How can an antibody grip a surface where lysine- and arginine-rich loops lie beside strands bearing small, nonpolar side chains? Charges need partners when they lose their water, while nonpolar patches need a close fit. That is the problem posed by this site on the tRNA-binding domain of methionine–tRNA ligase from Chromohalobacter salexigens.

Target sequence: DFAKLDLRIVRIAKAEYVEGAKKLLKLTLDLGGETRTVFSGIRAVYAPEALEGRLTVMVANLAPRKMRFGVSEGMVLAAGDKEGGIYLLSPDNGAEPGQRVS

Starting antibody Fv, our first lead: VH: EVQLVESGGGLVQPGGSLRLSCAASGFTFSKAWMNWVRQAPGKGLEWVGEIEPKINSYTTHYAESVKGRFTISRDDSKNSLYLQMNSLKTEDTAVYYCARELYYLLIGFLSAGAFDPWGQGTTVTVSS VL: DIVMTQTPLSLSVTPGQPASISCKSSQSFLELIGEASLNWVLQKPGQSPQRLIYEISNRFSGVPDRFSGSGSGTDFTLKISRVEAEDVGVYYCMQTGLRTTFGQGTKLEIK

Structure prediction before any mutation:
Amino acid sequence: DFAKLDLRIVRIAKAEYVEGAKKLLKLTLDLGGETRTVFSGIRAVYAPEALEGRLTVMVANLAPRKMRFGVSEGMVLAAGDKEGGIYLLSPDNGAEPGQRVS
Amino acid sequence: EVQLVESGGGLVQPGGSLRLSCAASGFTFSKAWMNWVRQAPGKGLEWVGEIEPKINSYTTHYAESVKGRFTISRDDSKNSLYLQMNSLKTEDTAVYYCARELYYLLIGFLSAGAFDPWGQGTTVTVSS
Amino acid sequence: DIVMTQTPLSLSVTPGQPASISCKSSQSFLELIGEASLNWVLQKPGQSPQRLIYEISNRFSGVPDRFSGSGSGTDFTLKISRVEAEDVGVYYCMQTGLRTTFGQGTKLEIK
């Protein structure tokens, strides 16, 4: 079942607020030769400035999801806690966009 | 234990001002989205406004009915939320609640905000 | 802003019988923001509001399993499978995906 997920290291090339959306950020993700647009519900705990340039992990093989704001082409991974904390995952130094997580 | 305790309510004349406080304990206040909600006598709940944490530059939003008259602020060093109410009207008479907004991680990394906890409320009466 | 409309505004229920409360939003959350930010809150007599259900159908810890939420699009429902005396109060739907708005409330009484 784990092997069915395509998990990739990505760089958050751009992060933007979404007008009219209280909880979403629009992320442009660099996968090392292609980009994806993803809408993520992390606005409550992350400002765009703190995200741009960071490496993180995405699920790259989800079906696109059409929304009023555009098409979301995947999902970034995060951990949550019972008090509303949301924590993105980051790789160790040396990781690069496009690397597969296994 | 997570707690919110409002104070500062009272009787005030139309056109007057009043400042409410909400003391927080039992959680990391500096990371929380905080809200004010009011309830007029015999009526339902009405959202008053919100203030985001420092990471979001303490951005505030207000209901149209109070915009320009009410100001929400916070002091993270004192774990305190404030509501400054100016130019008060009789229709501002209500019990005022503060509430923490939590975001629950959902499948697909969409978050849903829910208010947890609510304070016990403080009563504001605007009357001649 | 999204308008939340509850029906009925008042319910009188015999203990042990089911209850159902409807909440309609003026716009679809899924279409608008790609998520269902619909919550239910209970205000018991003489108390402040308290959490009940988040994201349509998820019960908060400590909420009895006789409470269930459902819905999609603009139509949402809170059901109580067997009403008990402690369930008396006013139930509000609310949404937090945009600026927070509440339904008008539904008062549940025991007859």

Residues are numbered sequentially along each chain, not by an antibody scheme. Every structure and outcome here is computed, and none is confirmed by experiment.

## Heavy-chain Gly26

Is the binder improved by phenylalanine in place of heavy-chain Gly26?

Result: It appears not; predicted binding is about the same. Glycine only grazes target Glu83 and phenylalanine finds no lasting contact, suggesting a peripheral position in CDR-H1.

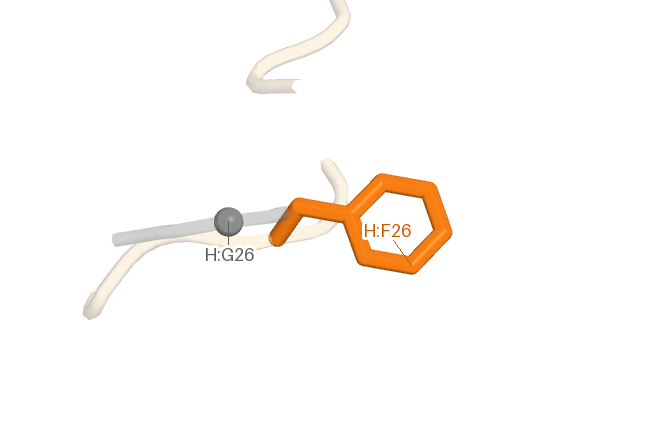
Phenylalanine (orange) in place of heavy-chain Gly26 (gray), with no target residue (blue in close-ups) near enough to draw. Dashes in these pictures mark polar contacts in a single prediction; the text counts only contacts that most of the models share.

## Heavy-chain Tyr104 and Gly108

What do arginine in place of heavy-chain Tyr104 and lysine in place of Gly108 do to binding?

Result: They are predicted to impair it. The original CDR-H3 residues brush target Lys82 and Met75, respectively, and the variant cannot be placed reliably. Added positive charge may suit this basic site poorly, though neither replacement is tested alone.

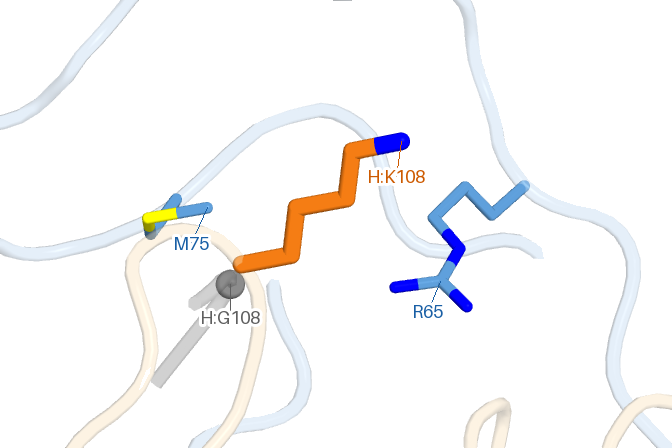
Lysine in place of heavy-chain Gly108, with target Arg65 and Met75.

## Heavy-chain Phe109 and Leu110

Do tyrosine in place of heavy-chain Phe109 and phenylalanine in place of Leu110 affect binding?

Result: Not appreciably, in the prediction. Both CDR-H3 residues start with only glancing contacts. Tyrosine now hydrogen-bonds to target Arg65, and phenylalanine lies against target Ser40, Gly41, Ile42, Ala78 and Ile86. More contact need not make a better design.

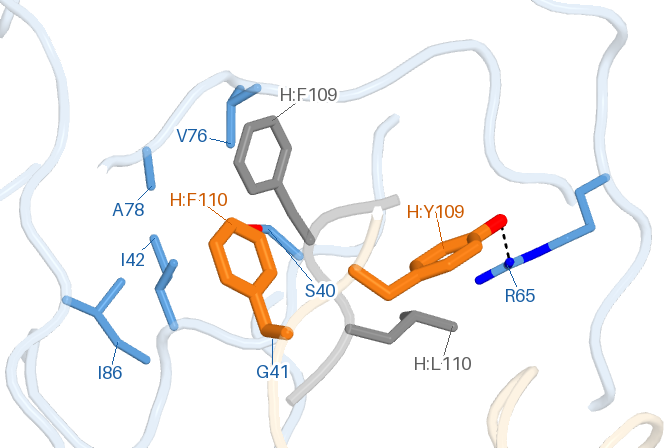
Tyrosine and phenylalanine in place of heavy-chain Phe109 and Leu110, with target Ser40, Gly41, Arg65 and Ile86.

## Light-chain Leu32

Does alanine in place of light-chain Leu32 disrupt association?

Result: No, modelled association is essentially unaffected. This CDR-L1 leucine rests against target Arg68, whereas alanine just reaches target Met67, so the longer side chain seems dispensable here.

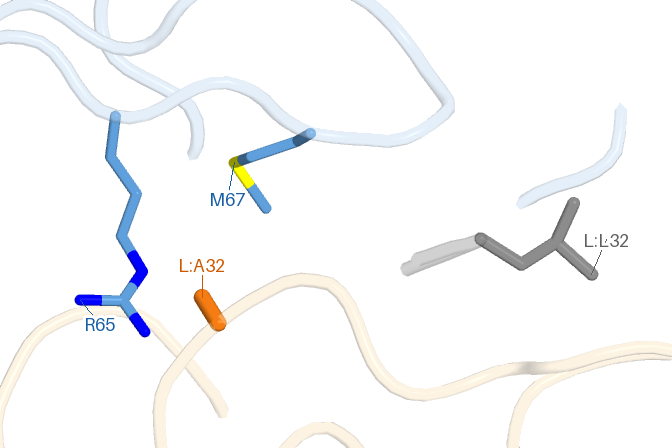
Alanine in place of light-chain Leu32, with target Arg65 and Met67 and the old binder laid onto the new pose.

## Heavy-chain Trp33

Is the binder improved by valine in place of heavy-chain Trp33?

Result: It appears not; predicted binding hardly moves. The CDR-H1 tryptophan covers target Lys22 and Ala44 and hydrogen-bonds to the latter's backbone. Valine merely skims Ala44, and light-chain Thr96 loses its backbone hydrogen bond to target Lys23. The contacts do not explain this tolerance.

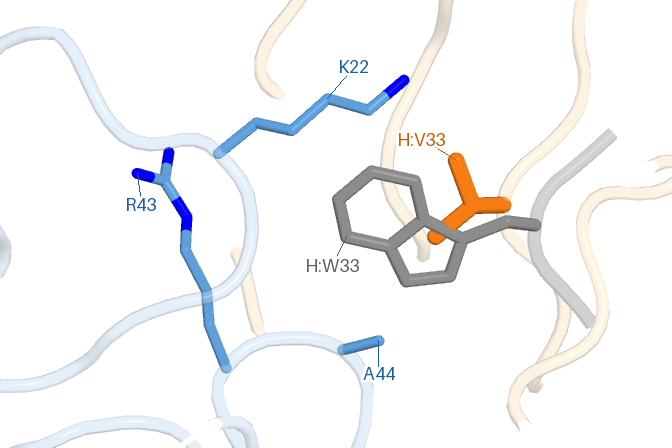
Valine in place of heavy-chain Trp33, with target Lys22, Arg43 and Ala44.

## Heavy-chain Leu105

What does tryptophan in place of heavy-chain Leu105 do to binding?

Result: Little effect is predicted. Leucine in CDR-H3 sits on target Ala78, Ala79 and Gly80. Tryptophan reaches target Ile86 and hydrogen-bonds to the Ala78 backbone, but heavy-chain Ser111 loses its bond to target Gly41. Gains and losses may cancel.

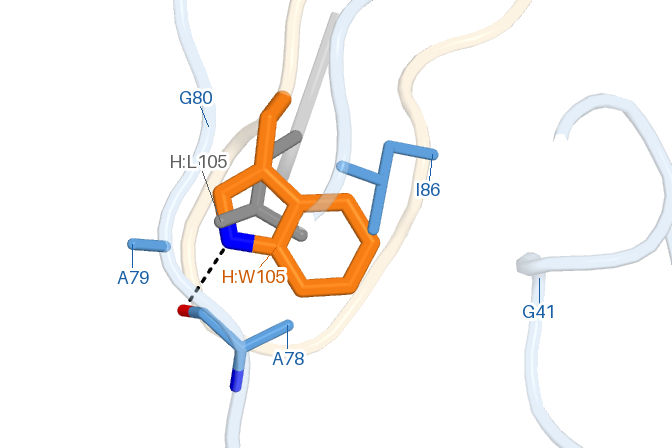
Tryptophan in place of heavy-chain Leu105, with target Ala78, Gly80 and Ile86.

## Heavy-chain Glu101

Does arginine in place of heavy-chain Glu101 affect binding?

Result: It seems to: predicted binding weakens. This CDR-H3 glutamate forms salt bridges with target Lys22 and Lys23. With arginine, no dependable binding arrangement emerges, plausibly because attraction becomes repulsion.

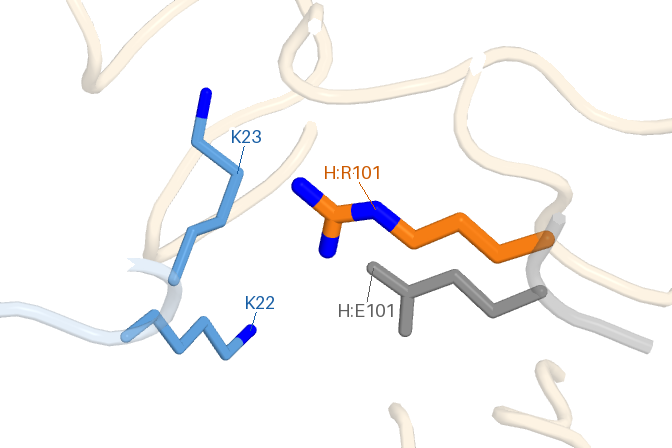
Arginine in place of heavy-chain Glu101, with target Lys22 and Lys23.

## Heavy-chain Phe109

Does valine in place of heavy-chain Phe109 disrupt association?

Result: No, computed association holds about level. Valine makes no persistent contact, but the ring only grazes target Met75, so there is probably little to lose.

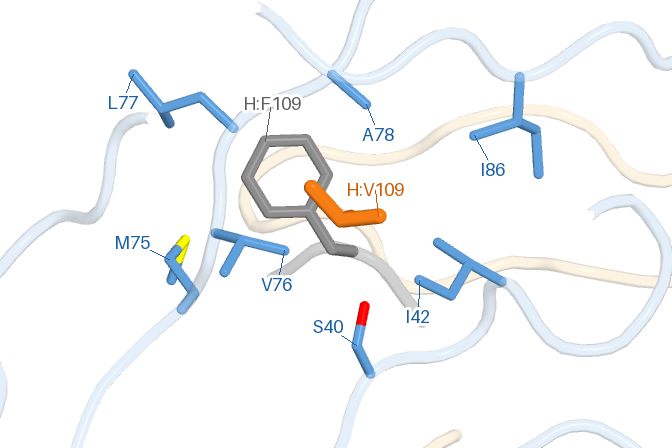
Valine in place of heavy-chain Phe109, with target Ser40, Met75 and Ala78.

## Heavy-chain Leu110

Is the binder improved by lysine in place of heavy-chain Leu110?

Result: It appears not; predicted binding worsens. Leucine lightly touches target Gly41, while the lysine variant's placement is uncertain. Since phenylalanine is tolerated in the earlier pair, charge is a likelier cause than size. The starting design remains the current lead.

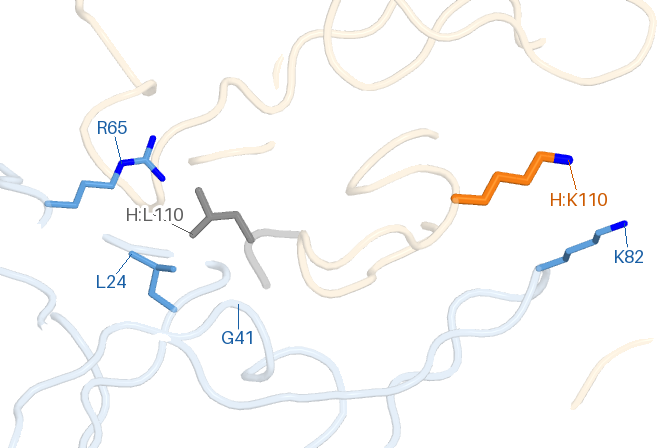
Lysine in place of heavy-chain Leu110, laid onto the earlier design's pose, with target Leu24, Gly41, Arg65 and Lys82.

## Heavy-chain Asn56

What does histidine in place of heavy-chain Asn56 do to binding?

Result: It greatly improves predicted binding, and this variant becomes the current lead. Asparagine in CDR-H2 hydrogen-bonds to the backbone of target Arg43. Histidine keeps that bond, adds one to target Tyr17, and nestles against Tyr17, Arg43 and Ala47. A compact polar ring apparently supplies both packing and hydrogen bonding. Elsewhere, heavy-chain Trp33 shifts from target Lys22 to Arg43, and the light-chain backbone gains hydrogen bonds to target Lys22 and Arg68.

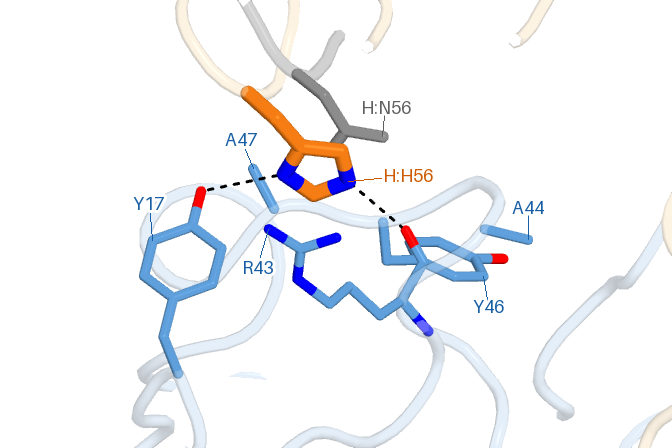
Histidine in place of heavy-chain Asn56, with target Tyr17, Arg43 and Ala47.

## Heavy-chain His56 and light-chain Gly97

Do tryptophan in place of heavy-chain His56 and aspartate in place of light-chain Gly97 affect binding?

Result: They seem to: modelled binding weakens. Tryptophan keeps the bond to target Arg43 but trades Tyr17 for Leu25 and Pro48. The CDR-L3 aspartate, like glycine, scarcely meets the target. Losing Tyr17 may be the cost, but the two effects cannot be separated.

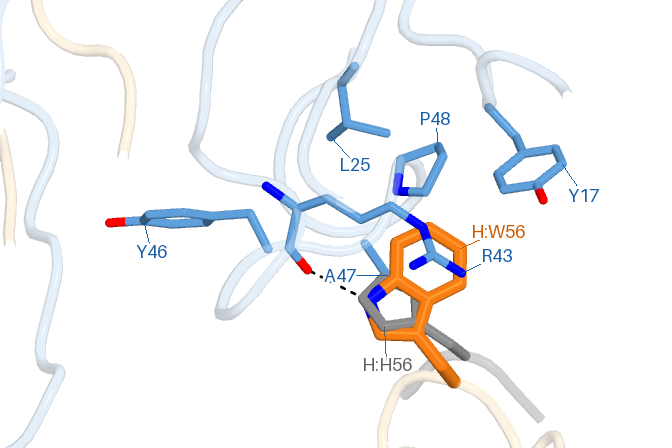
Tryptophan in place of heavy-chain His56, with target Tyr17, Leu25, Arg43 and Pro48.

## Heavy-chain Tyr104 and light-chain Gly34

Do asparagine in place of heavy-chain Tyr104 and aspartate in place of light-chain Gly34 disrupt association?

Result: Yes, predicted association suffers severely. Asparagine gives up a faint contact with target Lys82. Aspartate turns a light touch on target Arg65 into a salt bridge, yet light-chain Leu32 loses its backbone bond with target Arg68, and light-chain Ile33 leaves target Phe69. CDR-L1 may need glycine's flexibility, although either replacement could be responsible.

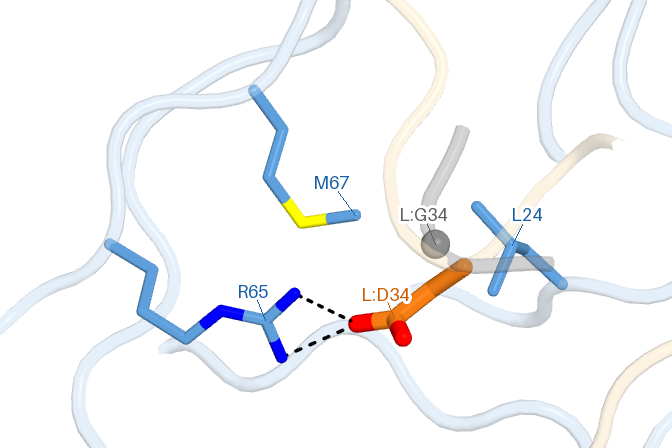
Aspartate in place of light-chain Gly34, with target Leu24, Arg65 and Met67.

## Heavy-chain Phe109 revisited

Is the current lead, which carries heavy-chain His56, improved by valine in place of heavy-chain Phe109?

Result: It appears not; predicted binding stays similar. Phenylalanine now rests on target Met75, and valine also meets Val76 and Leu77. One nonpolar side chain seems to serve as well as the other.

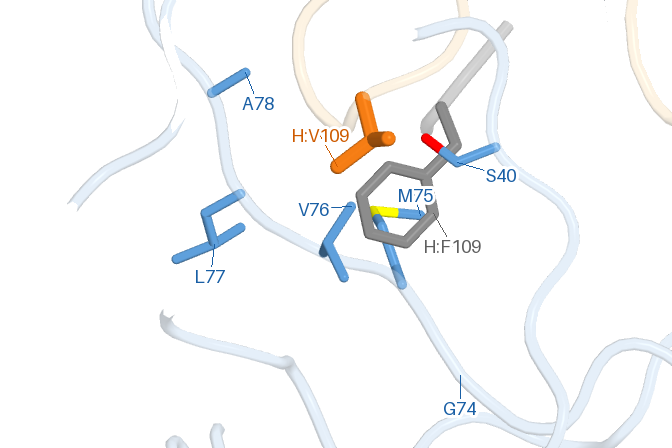
Valine in place of heavy-chain Phe109, with target Met75, Val76 and Leu77.

## Light-chain Gly97

What does leucine in place of light-chain Gly97 do to binding?

Result: No clear effect is predicted. Glycine brushes target Lys22, and leucine only skims Lys22 and Lys23. Light-chain Thr96 loses its backbone bond to that Lys22 at no evident cost.

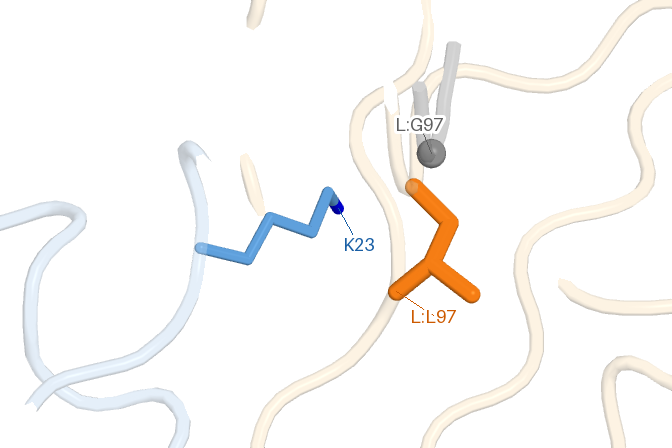
Leucine in place of light-chain Gly97, with target Lys23.

## Heavy-chain Tyr103 and Phe109

Do phenylalanine in place of heavy-chain Tyr103 and glycine in place of Phe109 affect binding?

Result: They seem to: predicted binding improves, and both join the current lead. Phenylalanine keeps tyrosine's packing against target Lys23 and Ala44. Glycine gives up target Met75, and its backbone hydrogen-bonds to target Ser40 and Gly41. Its flexibility may permit an approach that larger residues resist, but neither replacement can be credited alone.

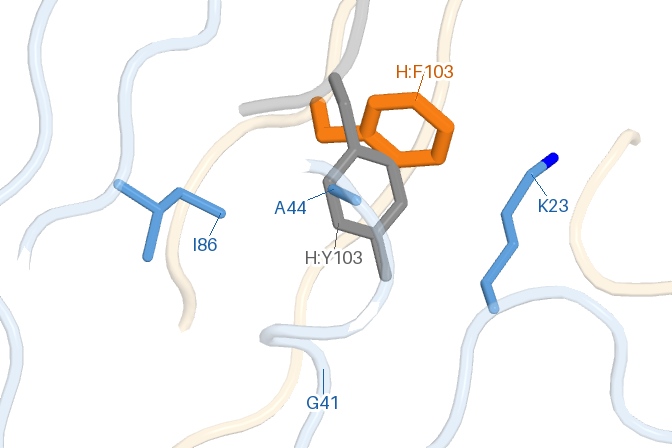
Phenylalanine in place of heavy-chain Tyr103, with target Lys23, Gly41, Ala44 and Ile86.

## Heavy-chain Gly113

Does serine in place of heavy-chain Gly113 disrupt association?

Result: No, modelled association is promoted, and serine is carried forward. The CDR-H3 glycine has no stable contact, whereas serine hydrogen-bonds to target Lys23. A small hydroxyl group seems to suit that lysine, even though its salt bridge with heavy-chain Glu101 is lost and heavy-chain Leu110 leaves target Ser40.

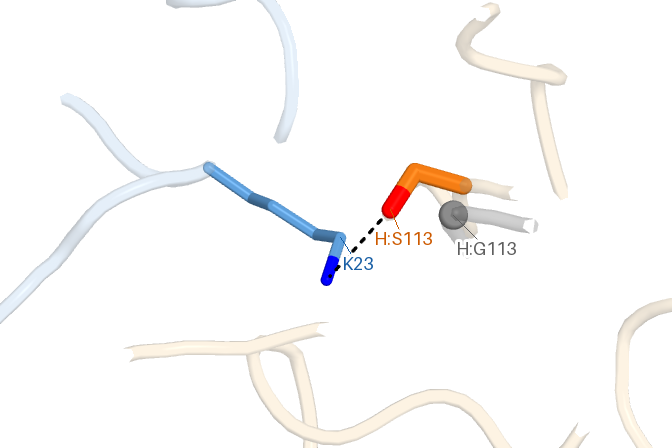
Serine in place of heavy-chain Gly113, with target Lys23.

## Heavy-chain Trp33 revisited

Is the binder improved by threonine in place of heavy-chain Trp33?

Result: It appears not; predicted binding worsens. Tryptophan spans target Lys22, Arg43 and Ala44, while threonine holds none of them. Heavy-chain Glu50 also loses its salt bridge to target Lys22, and heavy-chain His56 leaves target Ala47. The earlier tolerance of valine could reflect its nonpolar character or the different lead.

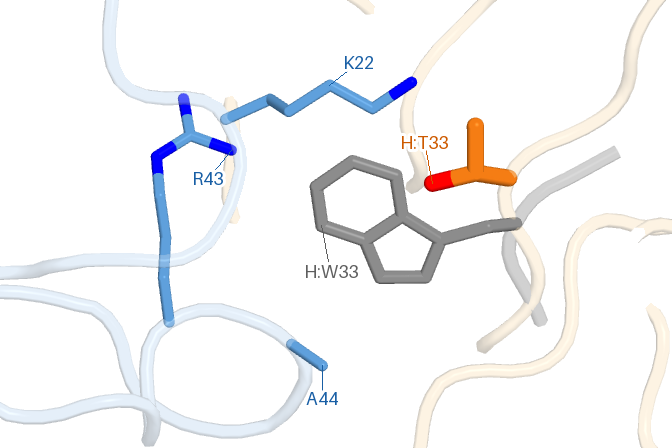
Threonine in place of heavy-chain Trp33, with target Lys22, Arg43 and Ala44.

## What this target wants

The best design carries heavy-chain His56, Phe103, Gly109 and Ser113, and is predicted to bind far better than the start.

Its sequence: VH: EVQLVESGGGLVQPGGSLRLSCAASGFTFSKAWMNWVRQAPGKGLEWVGEIEPKIHSYTTHYAESVKGRFTISRDDSKNSLYLQMNSLKTEDTAVYYCARELFYLLIGGLSASAFDPWGQGTTVTVSS VL: DIVMTQTPLSLSVTPGQPASISCKSSQSFLELIGEASLNWVLQKPGQSPQRLIYEISNRFSGVPDRFSGSGSGTDFTLKISRVEAEDVGVYYCMQTGLRTTFGQGTKLEIK

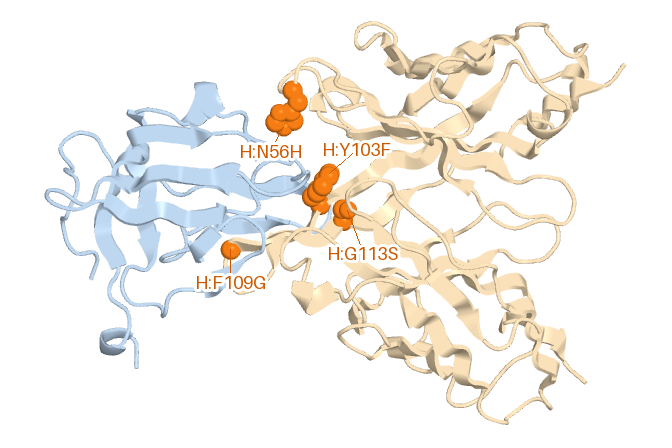
The final complex, with the target pale blue, the binder pale orange and side chains that differ from the start as orange spheres.

The predictions favor acidic and polar partners for the target's basic loops: heavy-chain Glu50 and Glu101 for target Lys22, heavy-chain Glu52 for target Arg43, and heavy-chain Ser113 with light-chain Ser37 and Thr96 for target Lys23.

For packing, they favor a compact, hydrogen-bonding ring at heavy-chain position 56, against target Tyr17, and aromatic side chains at heavy-chain positions 33 and 103, around target Ala44. Leucine or tryptophan at heavy-chain position 105 covers the strand at target Ala78. Heavy-chain Gly109, favored together with Phe103, pairs backbone to backbone with target Gly41.

They disfavor positive charge at heavy-chain position 101 or 110, or at 104 and 108 together, and threonine at 33. They also disfavor combining heavy-chain Trp56 with light-chain Asp97, and especially heavy-chain Asn104 with light-chain Asp34. Extra bulk or a new salt bridge is no guarantee of better predicted binding, so check which existing contacts it displaces.